Reading a nanobody interface on a bacterial nucleotidyltransferase

The starting design is a nanobody modelled against a bacterial nucleotidyltransferase, with all three of its binding loops (CDRs) touching the target. Every structure and outcome described here comes from computation, and none has been measured.

Target sequence: MLTLRQILDRIQAHKASLRKKYNIRSIAVFGSYVRQEQSSKSDIDVLVEFERPPGLDFVDLADELEVIVGAPVDLVSRGALSQRGYESIAPDLRYV

Starting nanobody: QVQLVESGGGPVEAGGSLRLSCAASGRRVKYADIAWFRQAPGKEREFLSVLSLSFNITSIADSVKGRFTMSRDPAKITVYLQMNGLKPEDTAVYYCAAGYDVDYDSRGDPSQYDDWGQGTQVTVSS

This is the structural model for those sequences.
């Protein structure tokens, strides 16, 4: 089972490429992996903020992140969250 | 690209209920936001609701809040629109639509959605 450290290290290794390719301002992991409540079936929750709207790049980023971490990824962008939705996850965010 | 098929429309008497289904498929469908819109004759498409499949977040338009609810089948990529207390003004073609990373503040804008179903007719008689 992947640990939070392994997930962060794998994303960090590709961070410069991902930022350039997808115009990413920030990437963070949150949810069960951060709270150490994950199971072998848990998806990795990832919050991304883009410099500009990604269009279909959103789907490509989600696929690439799954390859990078080797596990299912639930990707959400900051723009898709209401302020209340963001506030609910903010304490759990771990930035890469 | 997401393929969308609506079903469950038809005639219904005022005060009645219908449950519309939208079956979604495609390689990346799990990241999609699936929305319901309707279009009455001579009118523009009206946003009704949207559900994010990946994060399981829903939003309902104020005009139908309390009468319409959106849900999904966790075992399938199928979303539902439960419509209660139907009125003649609910008569329209109902469409499901799919988009990616749909912005919360502009979620009612049809241009946010890339793929559309062919629609299902709902006709509410008085």
């Amino acid at each position: 089972m992947l640990t939070l450290r392994q997930i962060l290290d794998r994303i960090q290794a590709h961070k410069a490429s991902l930022r350039k390719k997808y115009n990413i301002r920030s990437i963070a992991v949150f949810g069960s992996y951060v709270r150490q409540e994950q199971s072998s079936k848990s998806d990795i929750d990832v919050l991304v903020e883009f410099e500009r709207p990604p269009g279909l790049d959103f789907v490509d980023l989600a696929d690439e992140l799954e390859v990078i971490v080797g596990a299912p990824v639930d990707l959400v962008s900051r723009g898709a969250l209401s302020q209340r939705g963001y506030e609910s996850i903010a304490p759990d965010l771990r930035y890469v | 690209q997401v393929q969308l098929v609506e079903s469950g429309g038809g005639p219904v008497e005022a005060g009645g209920s219908l449950r519309l289904s939208c079956a979604a498929s495609g390689r990346r469908v799990k990241y999609a936001d699936i929305a319901w819109f309707r279009q009455a004759p001579g009118k523009e498409r009206e946003f009704l609701s949207v559900l994010s499949l990946s994060f399981n977040i829903t939003s309902i338009a104020d005009s139908v809040k309390g009468r319409f609810t959106m849900s999904r089948d966790p075992a399938k990529i199928t979303v539902y629109l439960q419509m209660n207390g139907l009125k003649p003004e609910d008569t329209a073609v109902y469409y499901c639509a799919a988009g990616y990373d749909v912005d919360y503040d502009s979620r009612g804008d049809p241009s946010q959605y890339d793929d559309w179903g062919q629609g299902t007719q709902v006709t509410v008689s008085s």

Residues are numbered sequentially along each chain, without an antibody numbering scheme. The binder's CDR1 lies against an acidic helix on the target: R27, R28 and K30 form salt bridges among the target's D60, D63 and E66, and Y31 rests on the same helix. In CDR2, the binder's F55 meets the target's F30. In CDR3, Y100 and D101 cover the target's V59 and F58, while Y104 lies along its G79, L81 and S82. Each variant is made from the best design so far, the incumbent, and compared with it. All swaps are in the binder.

The binder's Y104, in CDR3, packs against the target's L81 and S82 and shares a backbone hydrogen bond with its G79. What does Y104R do? Predicted binding is weaker, and the starting design remains the incumbent. The variant cannot be placed on the target with confidence, so its contacts are unknown. A flexible, charged arginine may be a poor substitute for a flat ring beside a leucine.

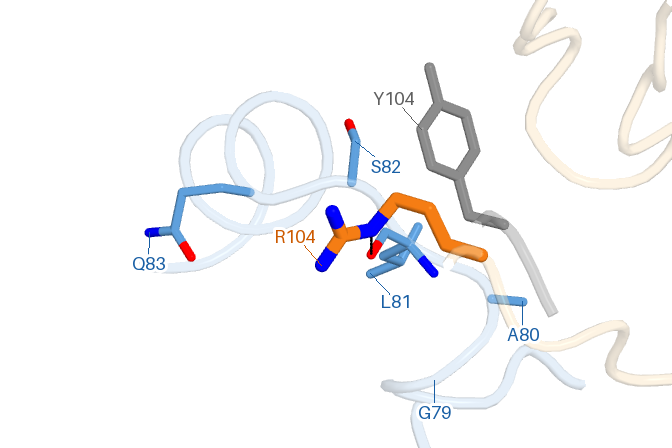
Y104R is shown near the target's G79, L81 and S82, with the old side chain gray, the new one orange and target residues blue. These views use one predicted model apiece and draw its polar contacts as dashes; the description keeps to bonds found in a majority of the models.

Y100, also in CDR3, leans on the target's V59. How does Y100M fare? It comes out behind in the prediction and is dropped, with no reliable binding position. Methionine is hydrophobic, so the loss suggests that greasiness alone does not replace tyrosine here.

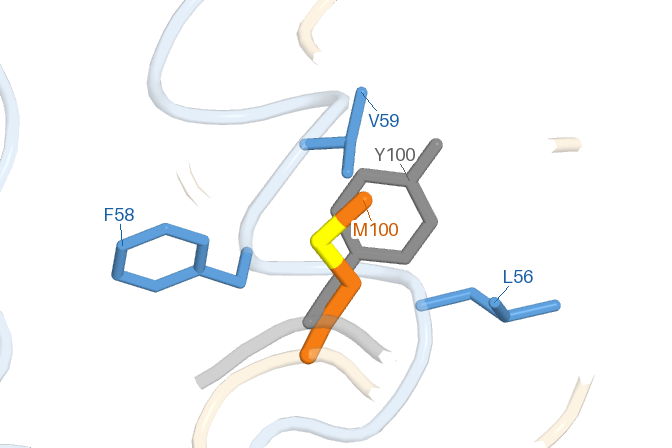
Y100M is shown with the target's L56, F58 and V59.

The neighbouring D101 touches the target's F58 and hydrogen-bonds to its S77. What follows from D101Y? The result is a predicted loss, so aspartate stays. The placement is uncertain, but a bulky ring plausibly cannot fit where the short carboxylate reaches the serine.

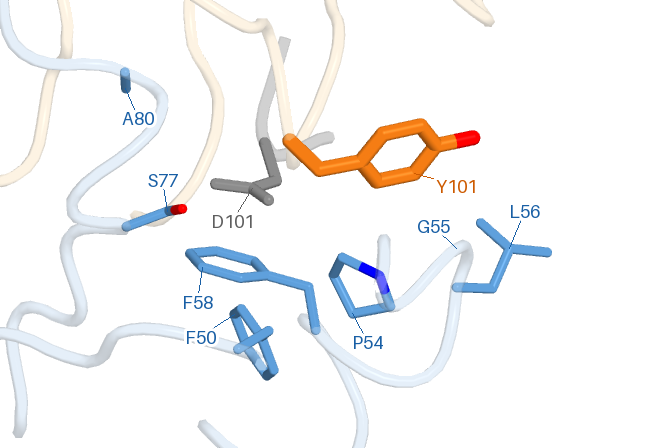
D101Y is shown among the target's L56, F58, S77 and A80.

In CDR2, the binder's F55 packs against the target's F30. What is the effect of F55L? This swap is expected to hurt and is not kept. No dependable pose emerges. Leucine is smaller and lacks an aromatic face, so it may cover this hydrophobic patch less well.

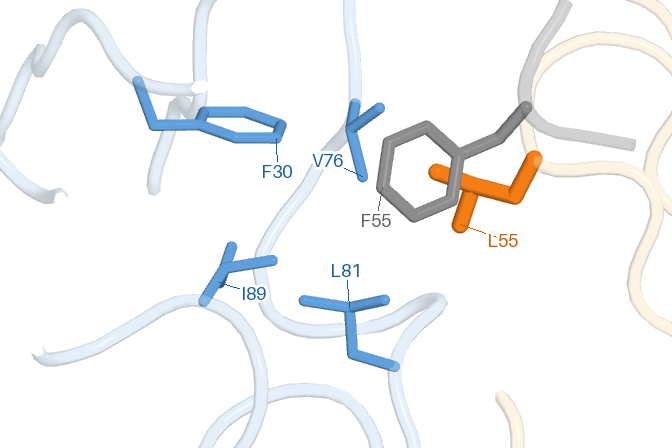
F55L is shown with the target's F30, V76, L81 and I89.

Beside it, the binder's S54 only grazes D74 and L75 on a target strand. How does S54K compare? The modelled interface deteriorates, and serine stays. Lysine could in principle pair with D74, but the model finds no convincing arrangement, which suggests that opposite charges are not enough.

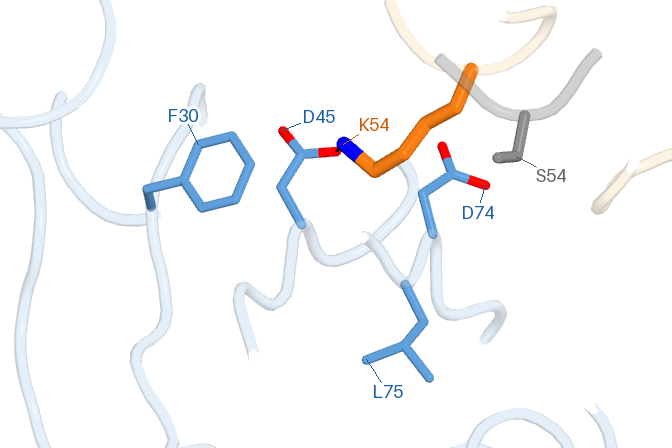
S54K is shown near the target's D45, D74 and L75.

Back in CDR3, what happens when Y104N replaces the ring lying on the target's L81 and S82? Predicted binding is weaker, and the swap is discarded. The pose is unresolved. Asparagine has the backbone atoms needed to bond with the target's G79, so the missing ring is the likelier cause.

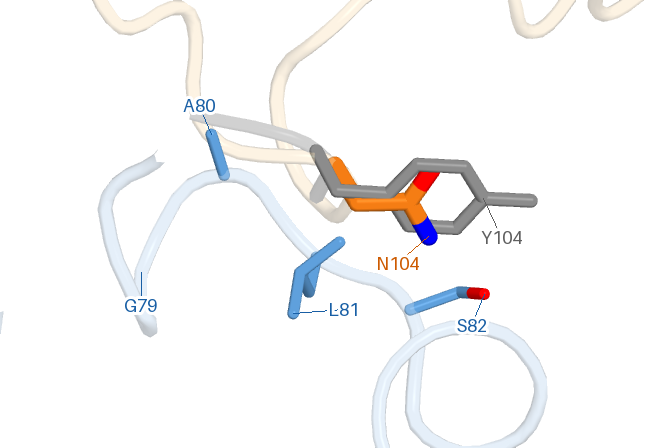
Y104N is shown alongside the target's G79, A80, L81 and S82.

What does Y100K do at the binder's contact with the target's V59? It brings a predicted loss and is set aside, again without a trustworthy placement. Although the target has acidic residues nearby, lysine, like methionine, is a flexible chain that probably cannot reproduce the ring's packing.

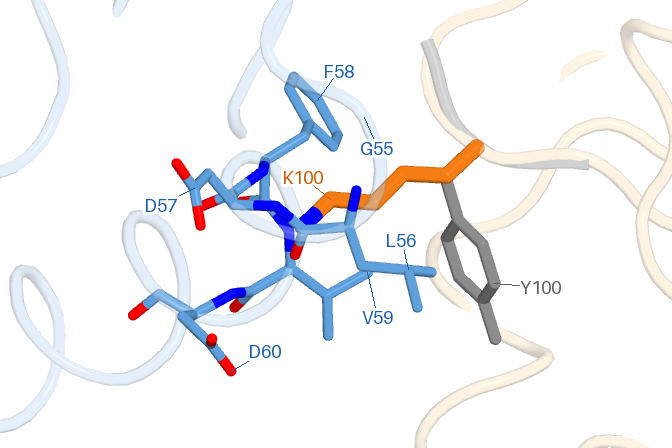
Y100K, laid onto the incumbent's pose, is shown with the target's D57, F58, V59 and D60.

In CDR1, the binder's K30 forms a salt bridge with the target's E66. How does K30R perform? The prediction is essentially unchanged, so the incumbent keeps its lysine. Arginine retains E66 and adds salt bridges to the target's D43 and D74, while the binder's Y31 gains a hydrogen bond to the target's D63. The extra contacts bring no clear benefit, perhaps because exposed charges give up favorable contact with water when they pair.

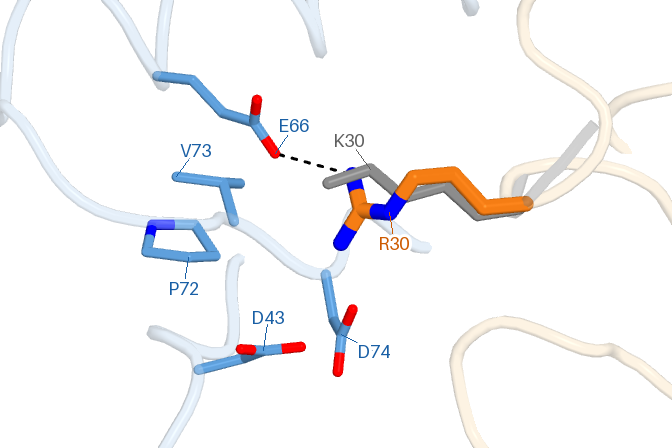
K30R is shown with the target's D43, E66 and D74.

What comes of S54P, where the binder's serine brushes the target's D74 and L75? It falls behind in the prediction and is not retained. With no secure pose to inspect, one possibility is that proline bends CDR2 unfavorably while offering the aspartate no hydrogen bond donor.

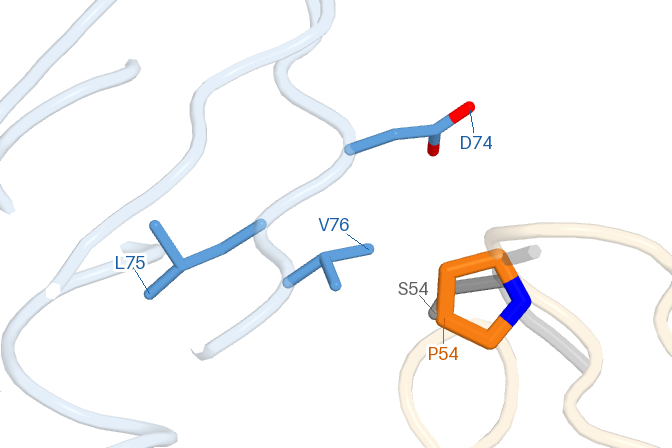
S54P is shown beside the target's D74, L75 and V76.

The binder's Y31, in CDR1, packs on the target's A62 and hydrogen-bonds to its E66. What is the result of Y31L? The modelled interface deteriorates, so tyrosine stays. Where this variant sits is unclear, but leucine has neither the ring nor the hydroxyl, and either could matter.

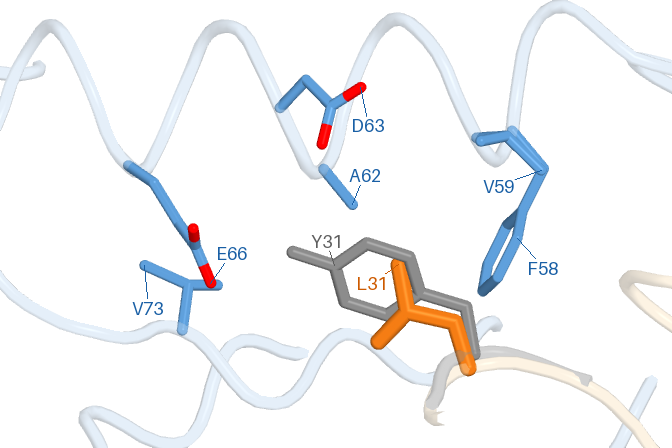
Y31L, laid onto the incumbent's pose, is shown with the target's F58, A62 and E66.

How does Y104W fare in place of the tyrosine against the target's L81 and S82? It is expected to hurt and is left behind. The model cannot settle on a placement. Since tryptophan is also aromatic, the position may depend on tyrosine's particular size or its hydroxyl.

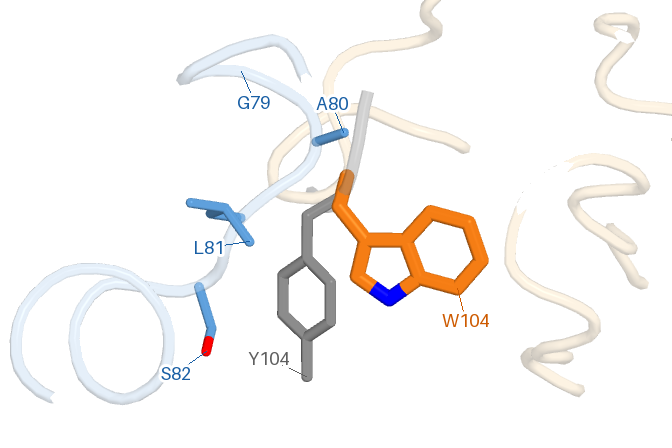
Y104W is shown next to the target's G79, L81 and S82.

What does Y31V make of the binder's contacts with the target's A62 and E66? Predicted binding is weaker, with no credible pose, and the incumbent stands. Valine is shorter still than leucine, and both results fit a need for tyrosine's reach and polar tip.

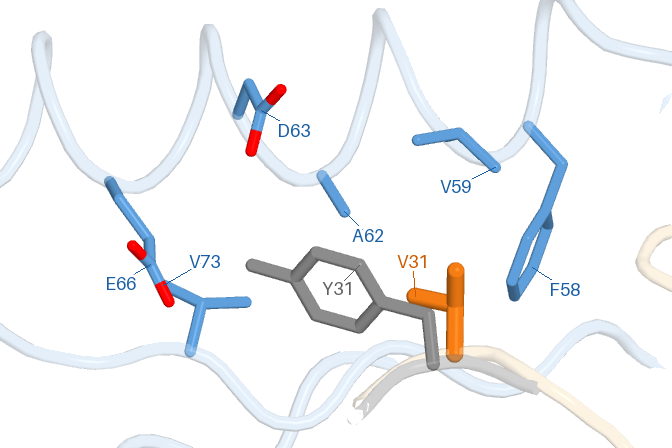
Y31V, laid onto the incumbent's pose, is shown with the target's A62, D63 and E66.

And Y104L, at the ring that lies by the target's G79, L81 and S82? This is a predicted loss, with an uncertain placement, and it is dropped. Charged, small polar, larger aromatic and aliphatic replacements have all trailed tyrosine, which points to a specific fit.

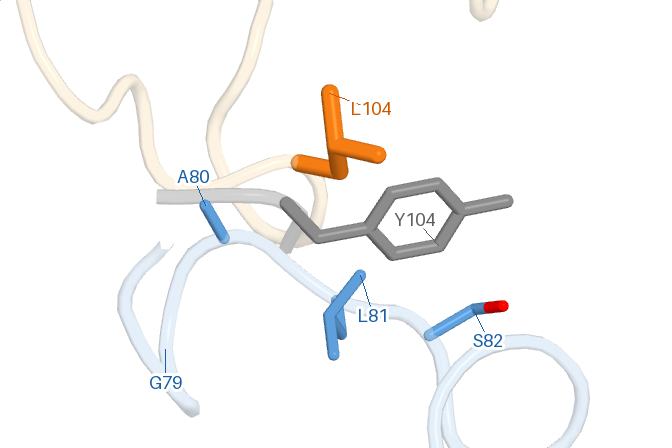
Y104L, laid onto the incumbent's pose, is shown with the target's G79, L81 and S82.

S54T adds a methyl group to the serine at the edge of the target's D74 and L75. Which way does it go? The variant comes out behind in the prediction, so serine remains. No firm pose is available to explain why such a small change costs anything, though branching near the backbone might disturb the loop.

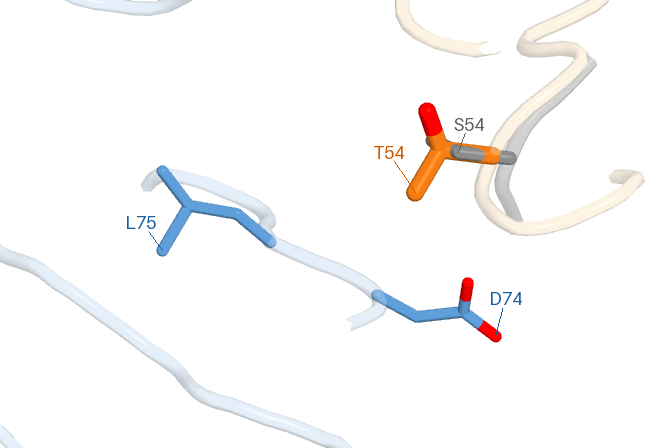
S54T is shown near the target's D74 and L75.

What happens when F55W enlarges the binder's ring against the target's F30? Predicted binding is about level, and the incumbent is unchanged. The variant lacks a confident placement, so the tie deserves caution. Together with the leucine result, it hints that an aromatic ring suits this position.

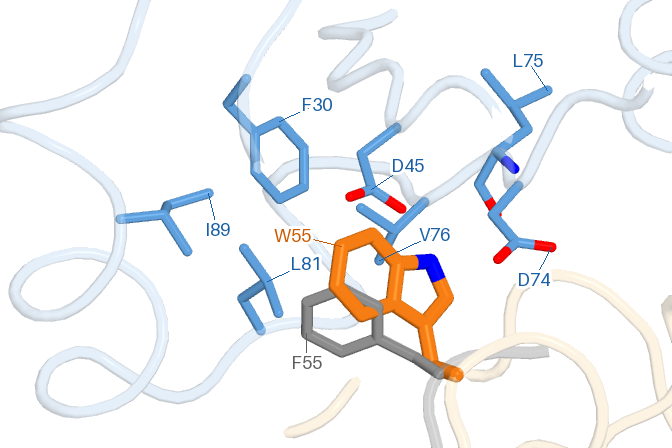
F55W is shown with the target's F30, V76, L81 and I89.

The binder's D103, in CDR3, makes only glancing contact with the target's G79. What does D103P do? The modelled interface improves, and this variant becomes the incumbent. Proline lightly touches the target's G79 and A80, too little to explain the gain. It may stiffen the loop next to Y104, or it may help by removing a negative charge near an acidic target.

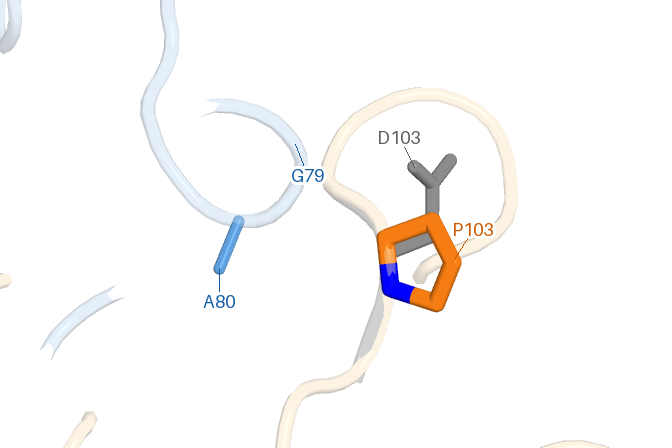
D103P is shown beside the target's G79 and A80.

With P103 in place, the binder's S54 still has little contact with the target's D74 and L75. How does S54H compare? It gives a large predicted gain and becomes the incumbent, carrying P103 with it. Histidine hydrogen-bonds to the target's D74 and packs on its V76. A compact polar ring can do both jobs at once, which may be what lysine, proline and threonine lack, although those were tried without P103.

The rest of the interface shifts too. The binder's Q1 now touches the target's L56, and R27 adds packing on V59 and a salt bridge to D60. The binder's K30 and Y31 lose their bonds to the target's E66, and F55 leaves the target's F30. The gain may therefore reflect a reseating of the whole nanobody.

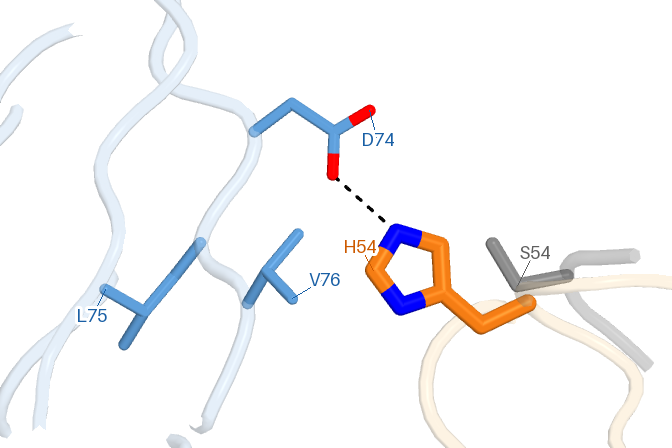
S54H is shown with the target's D74, L75 and V76, with the old binder laid onto the new pose.

In CDR1, the incumbent's R27 packs on the target's V59 and forms salt bridges with its D60 and D63. What is the effect of R27Y? Predicted binding is much weaker, so arginine stays. Tyrosine keeps the V59 contact but cannot form the salt bridges. The binder's Y31 regains its bond to the target's E66 but loses one to the L75 backbone, while Q1 leaves the target's L56 and H54 loses its bond to D74. The charge pairing seems to hold the wider interface in position.

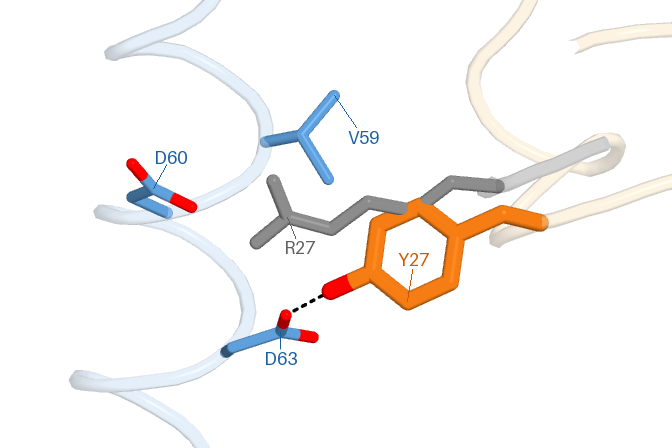
R27Y is shown with the target's V59, D60 and D63.

The binder's H54 bonds to the target's D74 and rests on its V76. What follows from H54R? The predicted loss is large, and histidine is retained. No reliable pose is found. As with lysine, a long positive side chain apparently does not suit this spot despite the nearby aspartate, suggesting that shape matters more than charge.

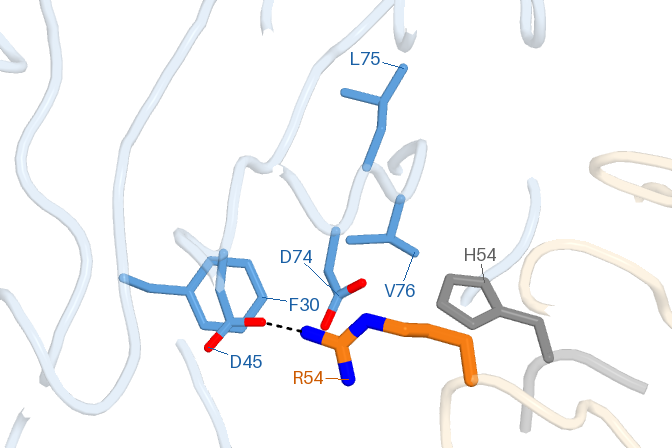
H54R is shown near the target's D45, D74 and V76.

The best design overall is the starting nanobody with S54H+D103P. It comes out far ahead of the start in the prediction, and its interface is modelled with confidence.

Final nanobody: QVQLVESGGGPVEAGGSLRLSCAASGRRVKYADIAWFRQAPGKEREFLSVLSLHFNITSIADSVKGRFTMSRDPAKITVYLQMNGLKPEDTAVYYCAAGYDVPYDSRGDPSQYDDWGQGTQVTVSS

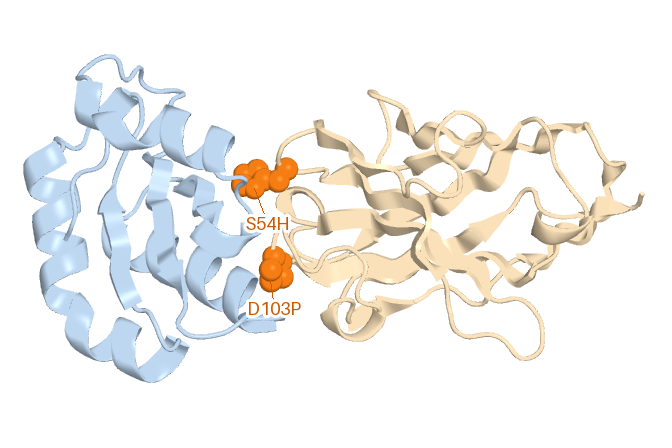
The final complex is shown with the target pale blue, the binder pale orange and the side chains that differ from the start as orange spheres.

The predictions favor a binder that meets the target's acidic helix with positive charge and covers the neighbouring hydrophobic surface with rings. In CDR1, R27 pairs with the target's D60 and D63, and R28, which was never varied, pairs with D63 and E66. Tyrosine is favored at binder position 31, where it packs on the target's F58, A62 and L75 and bonds to the backbone of V73 and L75. In CDR2, the models prefer histidine at 54 for the target's D74 and V76, and an aromatic at 55, where phenylalanine ends up on V76 and L81.

In CDR3, they favor Y100 over the target's L56, F58 and V59, and the short D101 against its F58, S77 and A80. Proline is preferred to aspartate at 103 and finally rests on the target's P53. Tyrosine suits 104, against the target's L81 and S82, with its backbone bonded to G79.

The predictions argue against trading these tyrosines for the other side chains tried, shrinking F55 to leucine, putting a bulky ring at 101 or removing the charge at 27. They also give no support to adding positive charge wherever the target is acidic: lysine and arginine lose ground at 54, and arginine's extra salt bridges at 30 bring no predicted gain.